# A nanobody interface on a Trueperella toxin

The binder covers a surface of a Trueperella toxin made up of a short helix, the strands that follow it and the end of the chain. Aromatic and aliphatic side chains lie there among several acidic ones. The binder is a nanobody, which meets this surface with both its CDR loops and its framework.

Target sequence: MKLHASARKHQVNQGLTDDGIILAAEFALWVEPLDDENPQRELRLGFDDAGRLLETVVLIFDSGNELIIHAMKARPQYIALLP

Starting nanobody: QVQLVESGGGSVQAGGSLRLSCAASGNISILGIVGWFRQAPGKEREGVAALKVSDAKGYYADSVKGRFTVSLDNAKNTVYLQMNSLKPEDTALYYCAAPDSGSSGSYRKEPYKGYWGQGTQVTVSA

Co-folded model of the target and the binder:
């Protein structure tokens, strides 16, 4: 799984790391499709390497490749999706 | 399919210790990661700690780093949260959770969620 530069937009301001973002996207506790396009956008909620809940958006390609295009601390509206 | 069950909660005075258990009904190594969360009354759920099953590496929120330790017992399909130097602000309902995703690159039509336990209460009195 790779990070696009757009996924690092909030990294410095929120103290996120590349490894933490990848961890959150790989081991998501909530996954929601955002469209039916190709590549498909997915919203994911998962923990980073500091125990923070992150929202990530991942592109899913027909090849099976995945690209993270957005990452930040999860906003309250998304935290409410957890059971 | 996996079920997670927390245990080990209770009441303790500030400065005390507790050990929580997260027992998995299936093979815990297929979960990838096991995370601990907590929710105090009137607050949002927050991450506490997580364990990556493949290498048993622990990850910690800043508020608990140095006081809490995660560990894995593969033979018992159990992840532990050792909580030391407890403070009243650690009072919460504690949950363990794990992802339900073993597959990547697959097209999805519906949301899915991970496995979550029912929670175990931890109360720390001053």
């Amino acid at each position: 799984m790779k990070l696009h530069a757009s996924a690092r937009k909030h990294q410095v301001n929120q103290g996120l790391t590349d490894d933490g973002i990848i961890l959150a996207a790989e081991f998501a506790l909530w996954v929601e499709p955002l469209d039916d396009e190709n590549p498909q956008r997915e919203l994911r909620l998962g923990f980073d390497d500091a125990g923070r809940l992150l929202e990530t958006v991942v592109l899913i390609f027909d090849s099976g490749n995945e690209l993270i295009i957005h990452a930040m601390k999860a906003r309250p509206q998304y935290i409410a999706l957890l059971p | 399919q996996v079920q997670l069950v927390e245990s080990g909660g209770g009441s303790v005075q500030a400065g005390g210790s507790l050990r929580l258990s997260c027992a998995a009904s299936g093979n815990i190594s297929i979960l990838g990661i096991v995370g601990w969360f907590r929710q105090a009354p009137g607050k949002e759920r927050e991450g506490v700690a997580a364990l990556k099953v493949s290498d048993a590496k622990g990850y910690y929120a800043d508020s608990v780093k140095g006081r809490f330790t995660v560990s894995l017992d593969n033979a018992k399909n159990t992840v532990y949260l050792q909580m030391n130097s407890l403070k009243p602000e650690d009072t919460a309902l504690y949950y363990c959770a794990a992802p339900d995703s073993g597959s990547s690159g697959s097209y999805r039509k519906e949301p899915y969620k991970g496995y979550w336990g029912q929670g175990t209460q931890v109360t720390v009195s001053a």

All structures and outcomes here come from computational prediction, and none is an experimental measurement. Residues are numbered sequentially along each chain, without an antibody numbering scheme. Each trial makes substitutions in the working design, the best binder up to that point, and is compared with it.

## The CDR loops around target Phe27

Trial 1 introduces Ile33→Val, after which the predicted affinity is about the same. In CDR1, isoleucine rests against Leu23 and Phe27 of the target helix, and valine reaches both despite being one carbon smaller. Either branched hydrophobic side chain appears adequate, and the working design is unchanged.

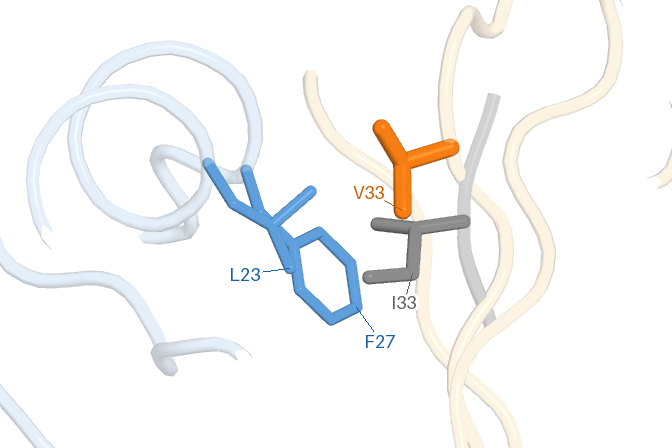
Ile33→Val beside target Leu23 and Phe27, with the old side chain in gray, the new one in orange and target residues in blue. The close-ups each come from a single predicted structure, whose polar contacts are dashed; some don't hold up in repeat predictions, and the text doesn't count them.

Trial 2 evaluates Tyr59→Phe/Pro99→Arg/Arg108→Gln, which is predicted to hurt binding. Phe59 in CDR2 keeps the tyrosine's contacts with target Leu23 and Asp49. In CDR3, Arg99 retains the proline's contact with target Phe27 and adds packing and a backbone hydrogen bond at Ala28. Position 108, also in CDR3, gives up much more. Its arginine lies against target Val31, Pro33 and Glu42, forms a salt bridge with Glu42 and hydrogen-bonds through its backbone to Gln40, whereas glutamine only grazes this patch. That loss may contribute, but the substitutions are not tested separately, and none is kept.

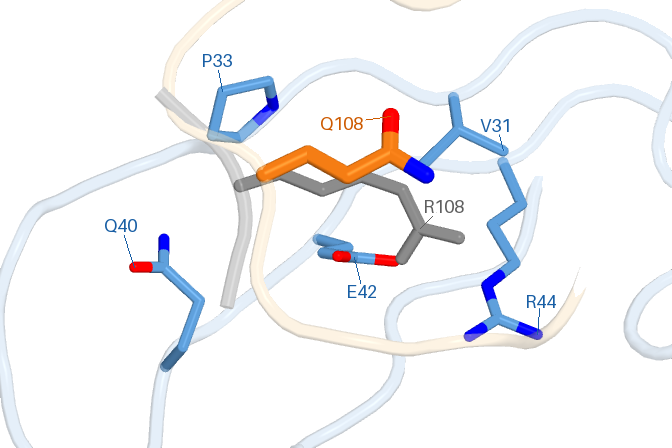
Arg108→Gln with target Val31, Pro33, Gln40, Glu42 and Arg44.

In trial 3, the model suggests that Pro99→Ser leaves affinity higher than before. Serine touches target Phe27 just as proline does. Elsewhere, binder Arg108 no longer sits close to the like-charged target Arg44, and binder Lys113 loses contact with target Pro83. Replacing proline frees the backbone and restores an amide hydrogen, which may let CDR3 settle more comfortably, although the contacts do not establish this. Ser99 enters the working design.

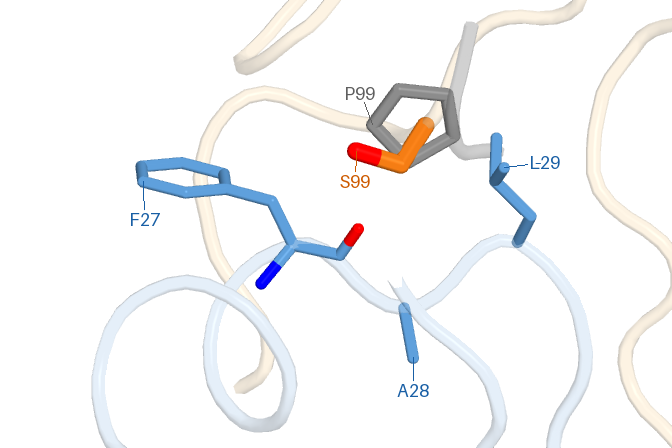
Pro99→Ser with target Phe27, Ala28 and Leu29.

## The strand at target Leu29 and its surroundings

In trial 4, the Asp100→Leu/Tyr112→Phe/Gly114→Ala variant is predicted to underperform the working design. Binder Asp100 only brushes target Phe27, and leucine finds no lasting contact. Binder residues 112 and 114 keep their backbone hydrogen bonds to target Val31 and Leu29, respectively, but Phe112 lacks the tyrosine's packing against Val31. Ala114 gains contact with Leu29, while binder Ala97 loses it and Ser99 leaves target Phe27. The added methyl group may displace neighboring parts of CDR3, though no single cause is isolated. The set is discarded.

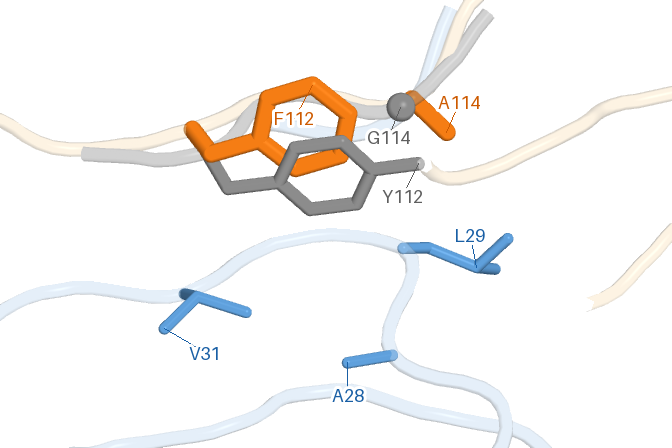
Tyr112→Phe and Gly114→Ala with target Ala28, Leu29 and Val31.

Trial 5 alters the binder by Gly32→Tyr/Tyr59→Arg/Ser101→Gln, and its modelled grip loosens. Gly32 in CDR1 and Ser101 in CDR3 are both marginal to target Phe27. Their larger replacements add little, since Tyr32 merely skims target Glu26 and Gln101 has no stable partner. Arg59 keeps target Leu23 but loses the tyrosine's contact with Asp49, and binder Lys52 comes away from Phe27. The combination appears to thin the packing around the helix and is not retained.

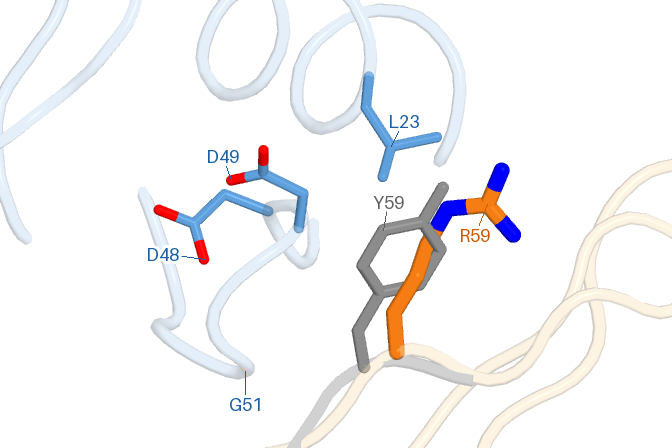
Tyr59→Arg with target Leu23, Asp48, Asp49 and Gly51.

Trial 6 makes Ala98→Ile, after which the computed affinity is lower. Both side chains sit at the base of CDR3 with only a glancing contact to target Leu29, so the contacts do not explain the decline. A bulky, branched residue may fit poorly within the nanobody itself. Ala98 stays.

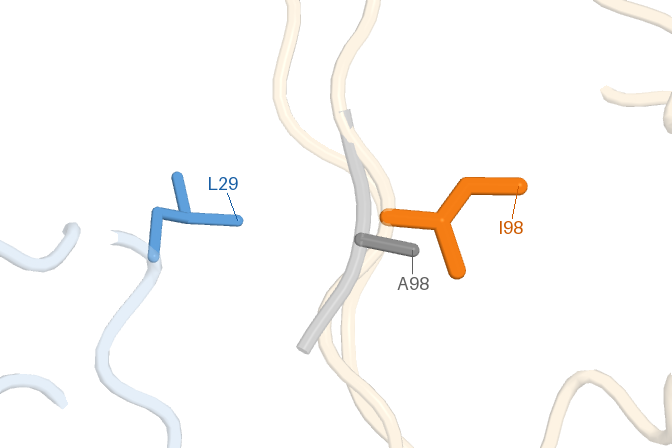
Ala98→Ile beside target Leu29.

## The middle of CDR3

Trial 7 evaluates Ser106→Leu, which is predicted neither to help nor to hurt binding. Like serine, leucine lies at the fringe of target Glu42 and Ile60, so its larger hydrophobic surface goes mostly unused. A new contact between framework Glu44 and target Pro76 brings no evident benefit, and Ser106 is retained.

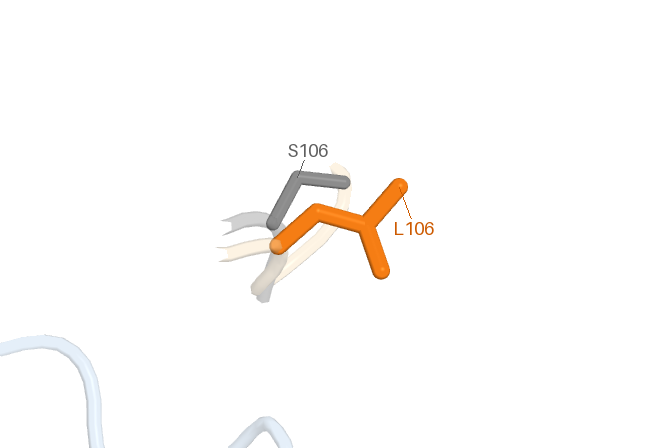
Ser106→Leu, with no target residue close enough to be drawn.

In trial 8, the model suggests that Tyr107→Leu leaves affinity about where it was. Tyrosine contacts target Asp36 and Gln40 and hydrogen-bonds to the Asp36 backbone. Leucine cannot make that side-chain bond, but it keeps Gln40 and reaches the hydrophobic target Ile60. The exchange of polar for nonpolar contact may roughly balance, and the working design keeps Tyr107.

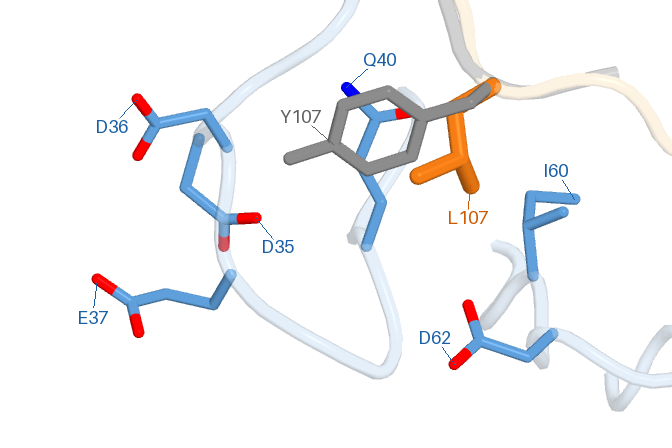
Tyr107→Leu among target Asp35, Asp36, Glu37, Gln40, Ile60 and Asp62.

In trial 9, the Ile33→Val/Lys57→Ser/Arg108→Tyr variant is predicted to outperform the working design by a large margin. The binder shifts its pose on the target. Val33 holds target Phe27 but not Leu23, and Ser57 in CDR2 lightly touches Phe27, where lysine has no steady contact. Tyr108 gives up the arginine's contacts with target Val31, Gln40 and Glu42, salt bridge included, and packs only against Pro33. Aromatic rings generally sit well against proline.

The changes extend to the framework. Binder Phe37 leaves target Leu29 and gains Pro83, while binder Arg45 gains packing and a backbone hydrogen bond at target Leu82. In CDR3, Ser99 loses target Phe27 and Gly105 loses its hydrogen bond to target Glu66. The predicted gain may reflect this reseating toward the target's C-terminus more than any one side chain. Ile33→Val alone is neutral in trial 1, and the other two substitutions are not isolated. All three are carried forward.

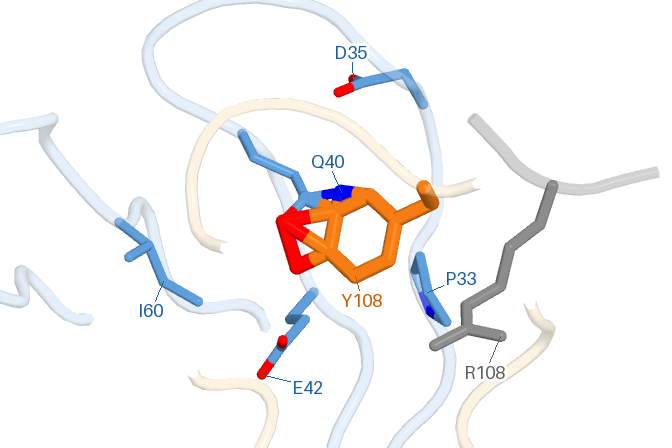
Arg108→Tyr with target Pro33, Asp35, Gln40, Glu42 and Ile60, the old binder laid onto the new pose.

## The edges of CDR2 and CDR3

Trial 10 alters the binder by Leu51→Lys, and its modelled grip stays much as it was. Either residue makes only faint contact with target Phe27, which may be why a charge is tolerated. Nearby, binder Tyr59 moves its hydrogen bond from the target Asp48 backbone to that of Phe47 and loses packing against both residues, without an evident net cost. Leu51 is retained.

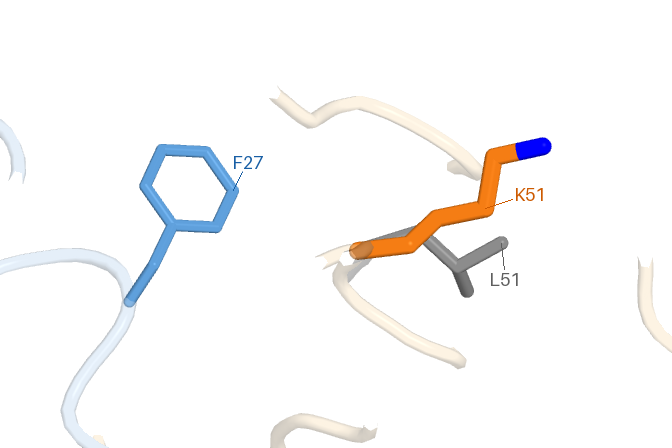
Leu51→Lys beside target Phe27.

Trial 11 introduces Gly105→Ala, after which the predicted affinity is essentially unchanged. In the current pose, neither residue at this CDR3 position has a persistent target contact. Binder Val33 gains contact with target Leu29 and binder Lys113 with target Val31, but these additions bring no clear advantage. Gly105 stays.

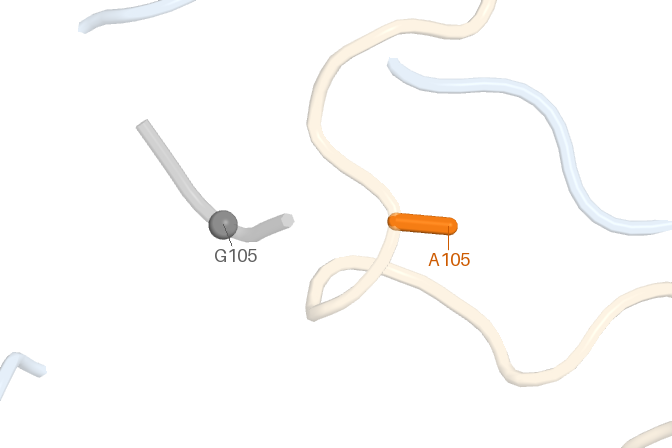
Gly105→Ala, with the old binder laid onto the new pose and no target residue close enough to be drawn.

## CDR2 between the target helix and Asp48

Trial 12 evaluates Tyr59→Val, which is predicted to hurt binding severely. In the working design, tyrosine spans target Leu23, Phe27, Phe47 and Asp48 and hydrogen-bonds to the Asp48 backbone. Valine reaches only Leu23 and Phe27. Binder Glu46 also loses target Gly51, and binder Lys113 loses both its packing against target Trp30 and its backbone hydrogen bond to Val31. A short side chain here seems to unsettle the wider interface, and the variant is discarded.

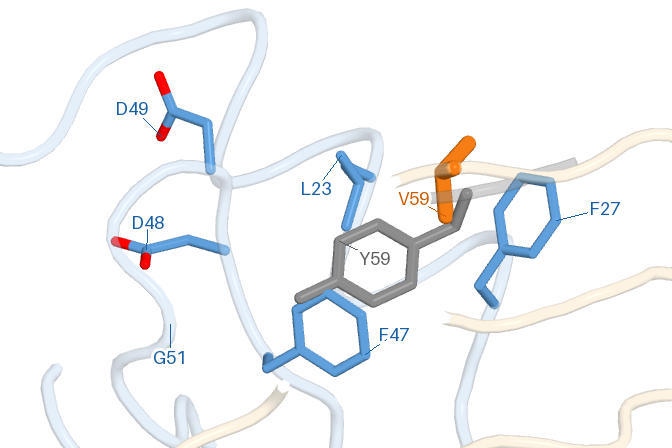
Tyr59→Val with target Leu23, Phe27, Phe47, Asp48, Asp49 and Gly51.

In trial 13, the model suggests that Tyr59→Ile leaves affinity lower than before. Isoleucine reaches target Phe47 as well as Leu23 and Phe27, which may explain why the penalty is smaller than with valine. It still lacks the packing and hydrogen bond at Asp48. Binder Glu46 again loses target Gly51, and Lys113 its bond to target Val31. New contacts from binder Phe37 to target Leu29 and Leu53 do not compensate, so Tyr59 remains.

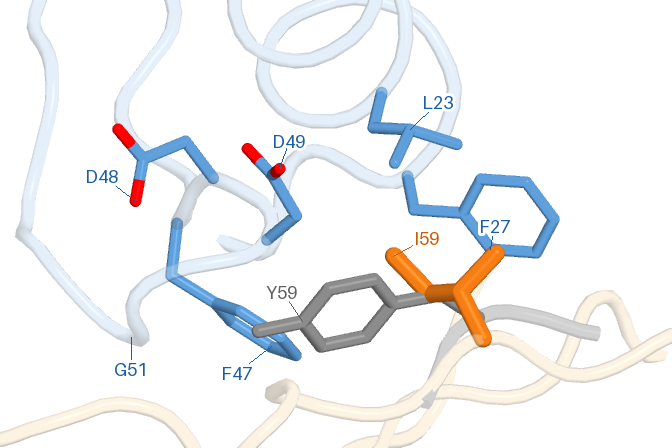
Tyr59→Ile with target Leu23, Phe27, Phe47, Asp48, Asp49 and Gly51.

In trial 14, the Tyr59→Arg/Ser99→Leu/Tyr108→Met variant is predicted to fall far short of the working design. Arg59 loses target Asp48 but hydrogen-bonds to the Phe47 backbone and forms a salt bridge with Asp49. Ser99, which in the working design touches target Leu29 and hydrogen-bonds to the Ala28 backbone, gives way to a leucine that spreads over Leu29, Trp30 and Val31 without that bond. Met108 leaves target Pro33 and barely reaches Val31. The pose shifts, separating binder Phe37 from target Pro83, Ala97 from Leu29 and Lys113 from Trp30. The extra local contacts may come at the expense of the overall fit, and the set is not kept.

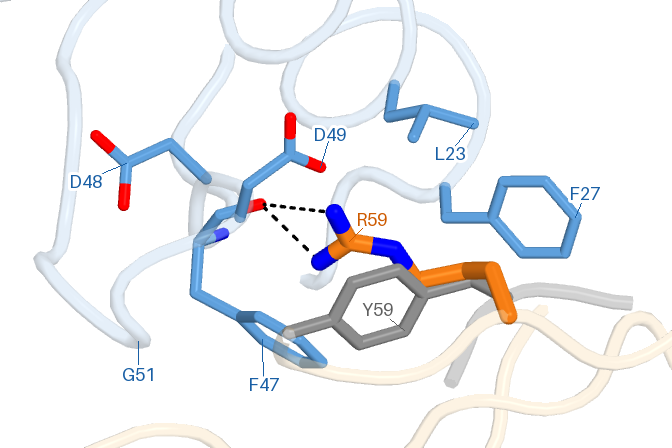
Tyr59→Arg, as part of the combined variant, with target Leu23, Phe27, Phe47, Asp48, Asp49 and Gly51.

Trial 15 alters the binder by Gly58→Asp, and its modelled grip is about the same. Glycine and aspartate both lie at the margin of target Phe27. Although it is next to binder Tyr59, this position appears peripheral enough to accept a negative charge. The working design keeps Gly58.

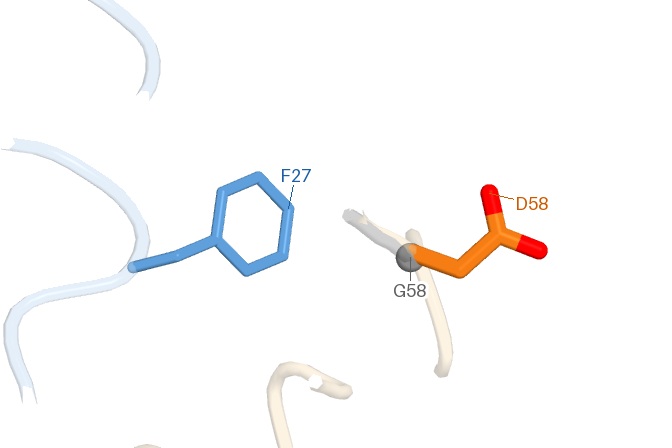
Gly58→Asp beside target Phe27.

Trial 16 makes Tyr59→Arg alone, after which the computed affinity is lower. Arginine is long enough to cover target Leu23, Phe27 and Phe47, and it again bonds to the Phe47 backbone and pairs with Asp49. It loses Asp48, however, while binder Phe37 leaves target Leu82 and binder Trp116 leaves target Leu81. The salt bridge apparently cannot replace the fit of a rigid aromatic ring, and Tyr59 stays. The milder penalty than in trial 14 suggests that Leu99, Met108 or both add to the loss there.

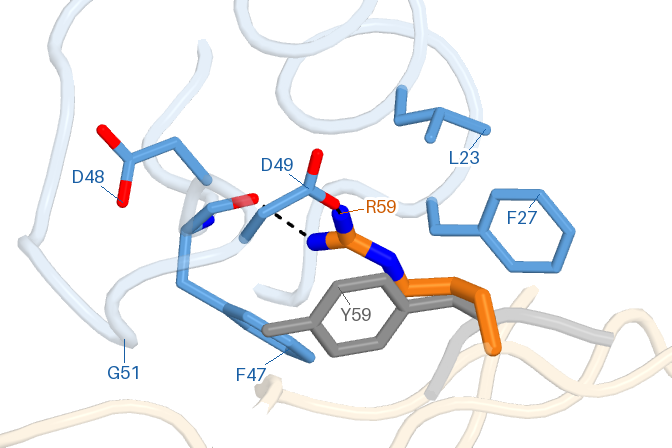
Tyr59→Arg alone, with target Leu23, Phe27, Phe47, Asp48, Asp49 and Gly51.

## Glycines and serines in the CDR loops

Trial 17 evaluates Gly35→Thr/Ser57→Pro/Gly114→Asp, which is predicted to hurt binding severely. The model cannot place this variant on the target with confidence, so its contacts are unknown. In the working design, Gly35 in CDR1 lies just off target Leu29, Ser57 off Phe27, and Gly114 off Leu29 and Trp30. Replacing the glycines could crowd this hydrophobic surface or bury a charge against it, and proline could distort CDR2. These possibilities cannot be separated, and none of the substitutions is kept.

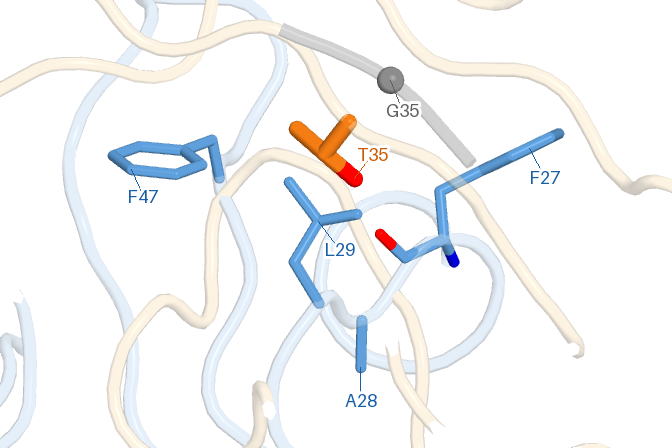
Gly35→Thr with target Phe27, Ala28, Leu29 and Phe47, the variant laid onto the earlier design's pose.

In trial 18, the model suggests that Ser103→Pro leaves affinity about where it was. Neither residue has a steady contact with the target. This stretch of CDR3 appears to accept a more rigid backbone without benefiting from it, and Ser103 is retained.

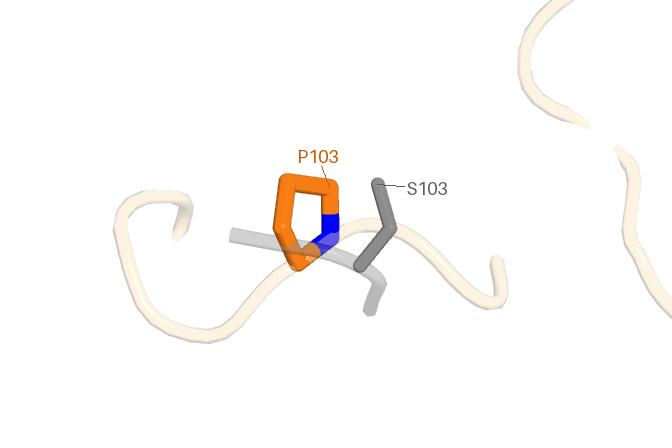
Ser103→Pro, with no target residue close enough to be drawn.

In trial 19, the predicted binding of the Gly102→Leu variant parallels that of the working design. Leucine, like glycine, makes no lasting contact with the target, so its hydrophobic bulk has no partner there. Binder Tyr107 gains contact with target Asp36, to no clear effect. Gly102 stays.

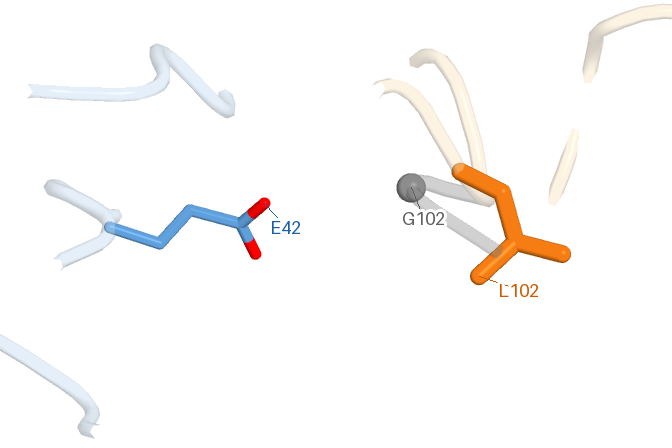
Gly102→Leu near target Glu42.

## The complete interface

The best design is the one from trial 9, which carries Ile33→Val/Lys57→Ser/Pro99→Ser/Arg108→Tyr relative to the start. Its predicted binding is far better than that of the starting nanobody, and its interface is modelled with confidence.

Final nanobody: QVQLVESGGGSVQAGGSLRLSCAASGNISILGVVGWFRQAPGKEREGVAALKVSDASGYYADSVKGRFTVSLDNAKNTVYLQMNSLKPEDTALYYCAASDSGSSGSYYKEPYKGYWGQGTQVTVSA

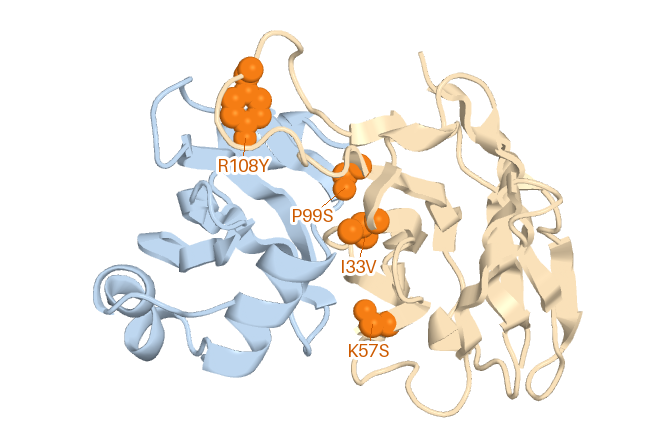
The whole final complex, with the target in pale blue, the binder in pale orange and the side chains that differ from the start as orange spheres.

## What the predictions favor on this target

At the target helix, the predictions favor tyrosine at binder position 59, where a ring can span target Leu23, Phe27 and Phe47 and also reach Asp48. Valine, isoleucine and arginine each lower predicted binding there. Binder Val33, Ala50 and Lys52 complete the cover over target Phe27, with Lys52 forming a salt bridge to target Glu26. Isoleucine serves as well as valine at position 33 in the starting pose.

Along the target strand, the favored design has small residues at the base of CDR3. Ala97 and Ser99 meet target Leu29, and the serine hydrogen-bonds to the Ala28 backbone. Serine is preferred to proline at 99 and alanine to isoleucine at 98, while arginine or leucine at 99 appears only in combinations predicted to bind less well. Farther along, binder Tyr108 and Tyr112 set aromatic rings against target Pro33, and binder Lys113 packs against target Trp30 and pairs with the Val31 backbone.

The framework carries much of the remaining interface, although it is not varied here. Binder Phe37, Tyr95 and Trp116 provide aromatic packing around target Leu81, Leu82 and Pro83, and binder Arg45 hydrogen-bonds to the backbone of that segment. Binder Gly47 and Asp62 make backbone hydrogen bonds to target Gly51 and Asp49, respectively.

The predictions argue against trading close fit for a salt bridge at position 59, and the best design does without the one at position 108. They also advise caution with added bulk or charge at binder Gly35 and Gly114, though those changes are tested only in combinations. The single substitutions tried at binder positions 51, 58, 102, 103 and 105 to 107 are tolerated but offer no predicted gain.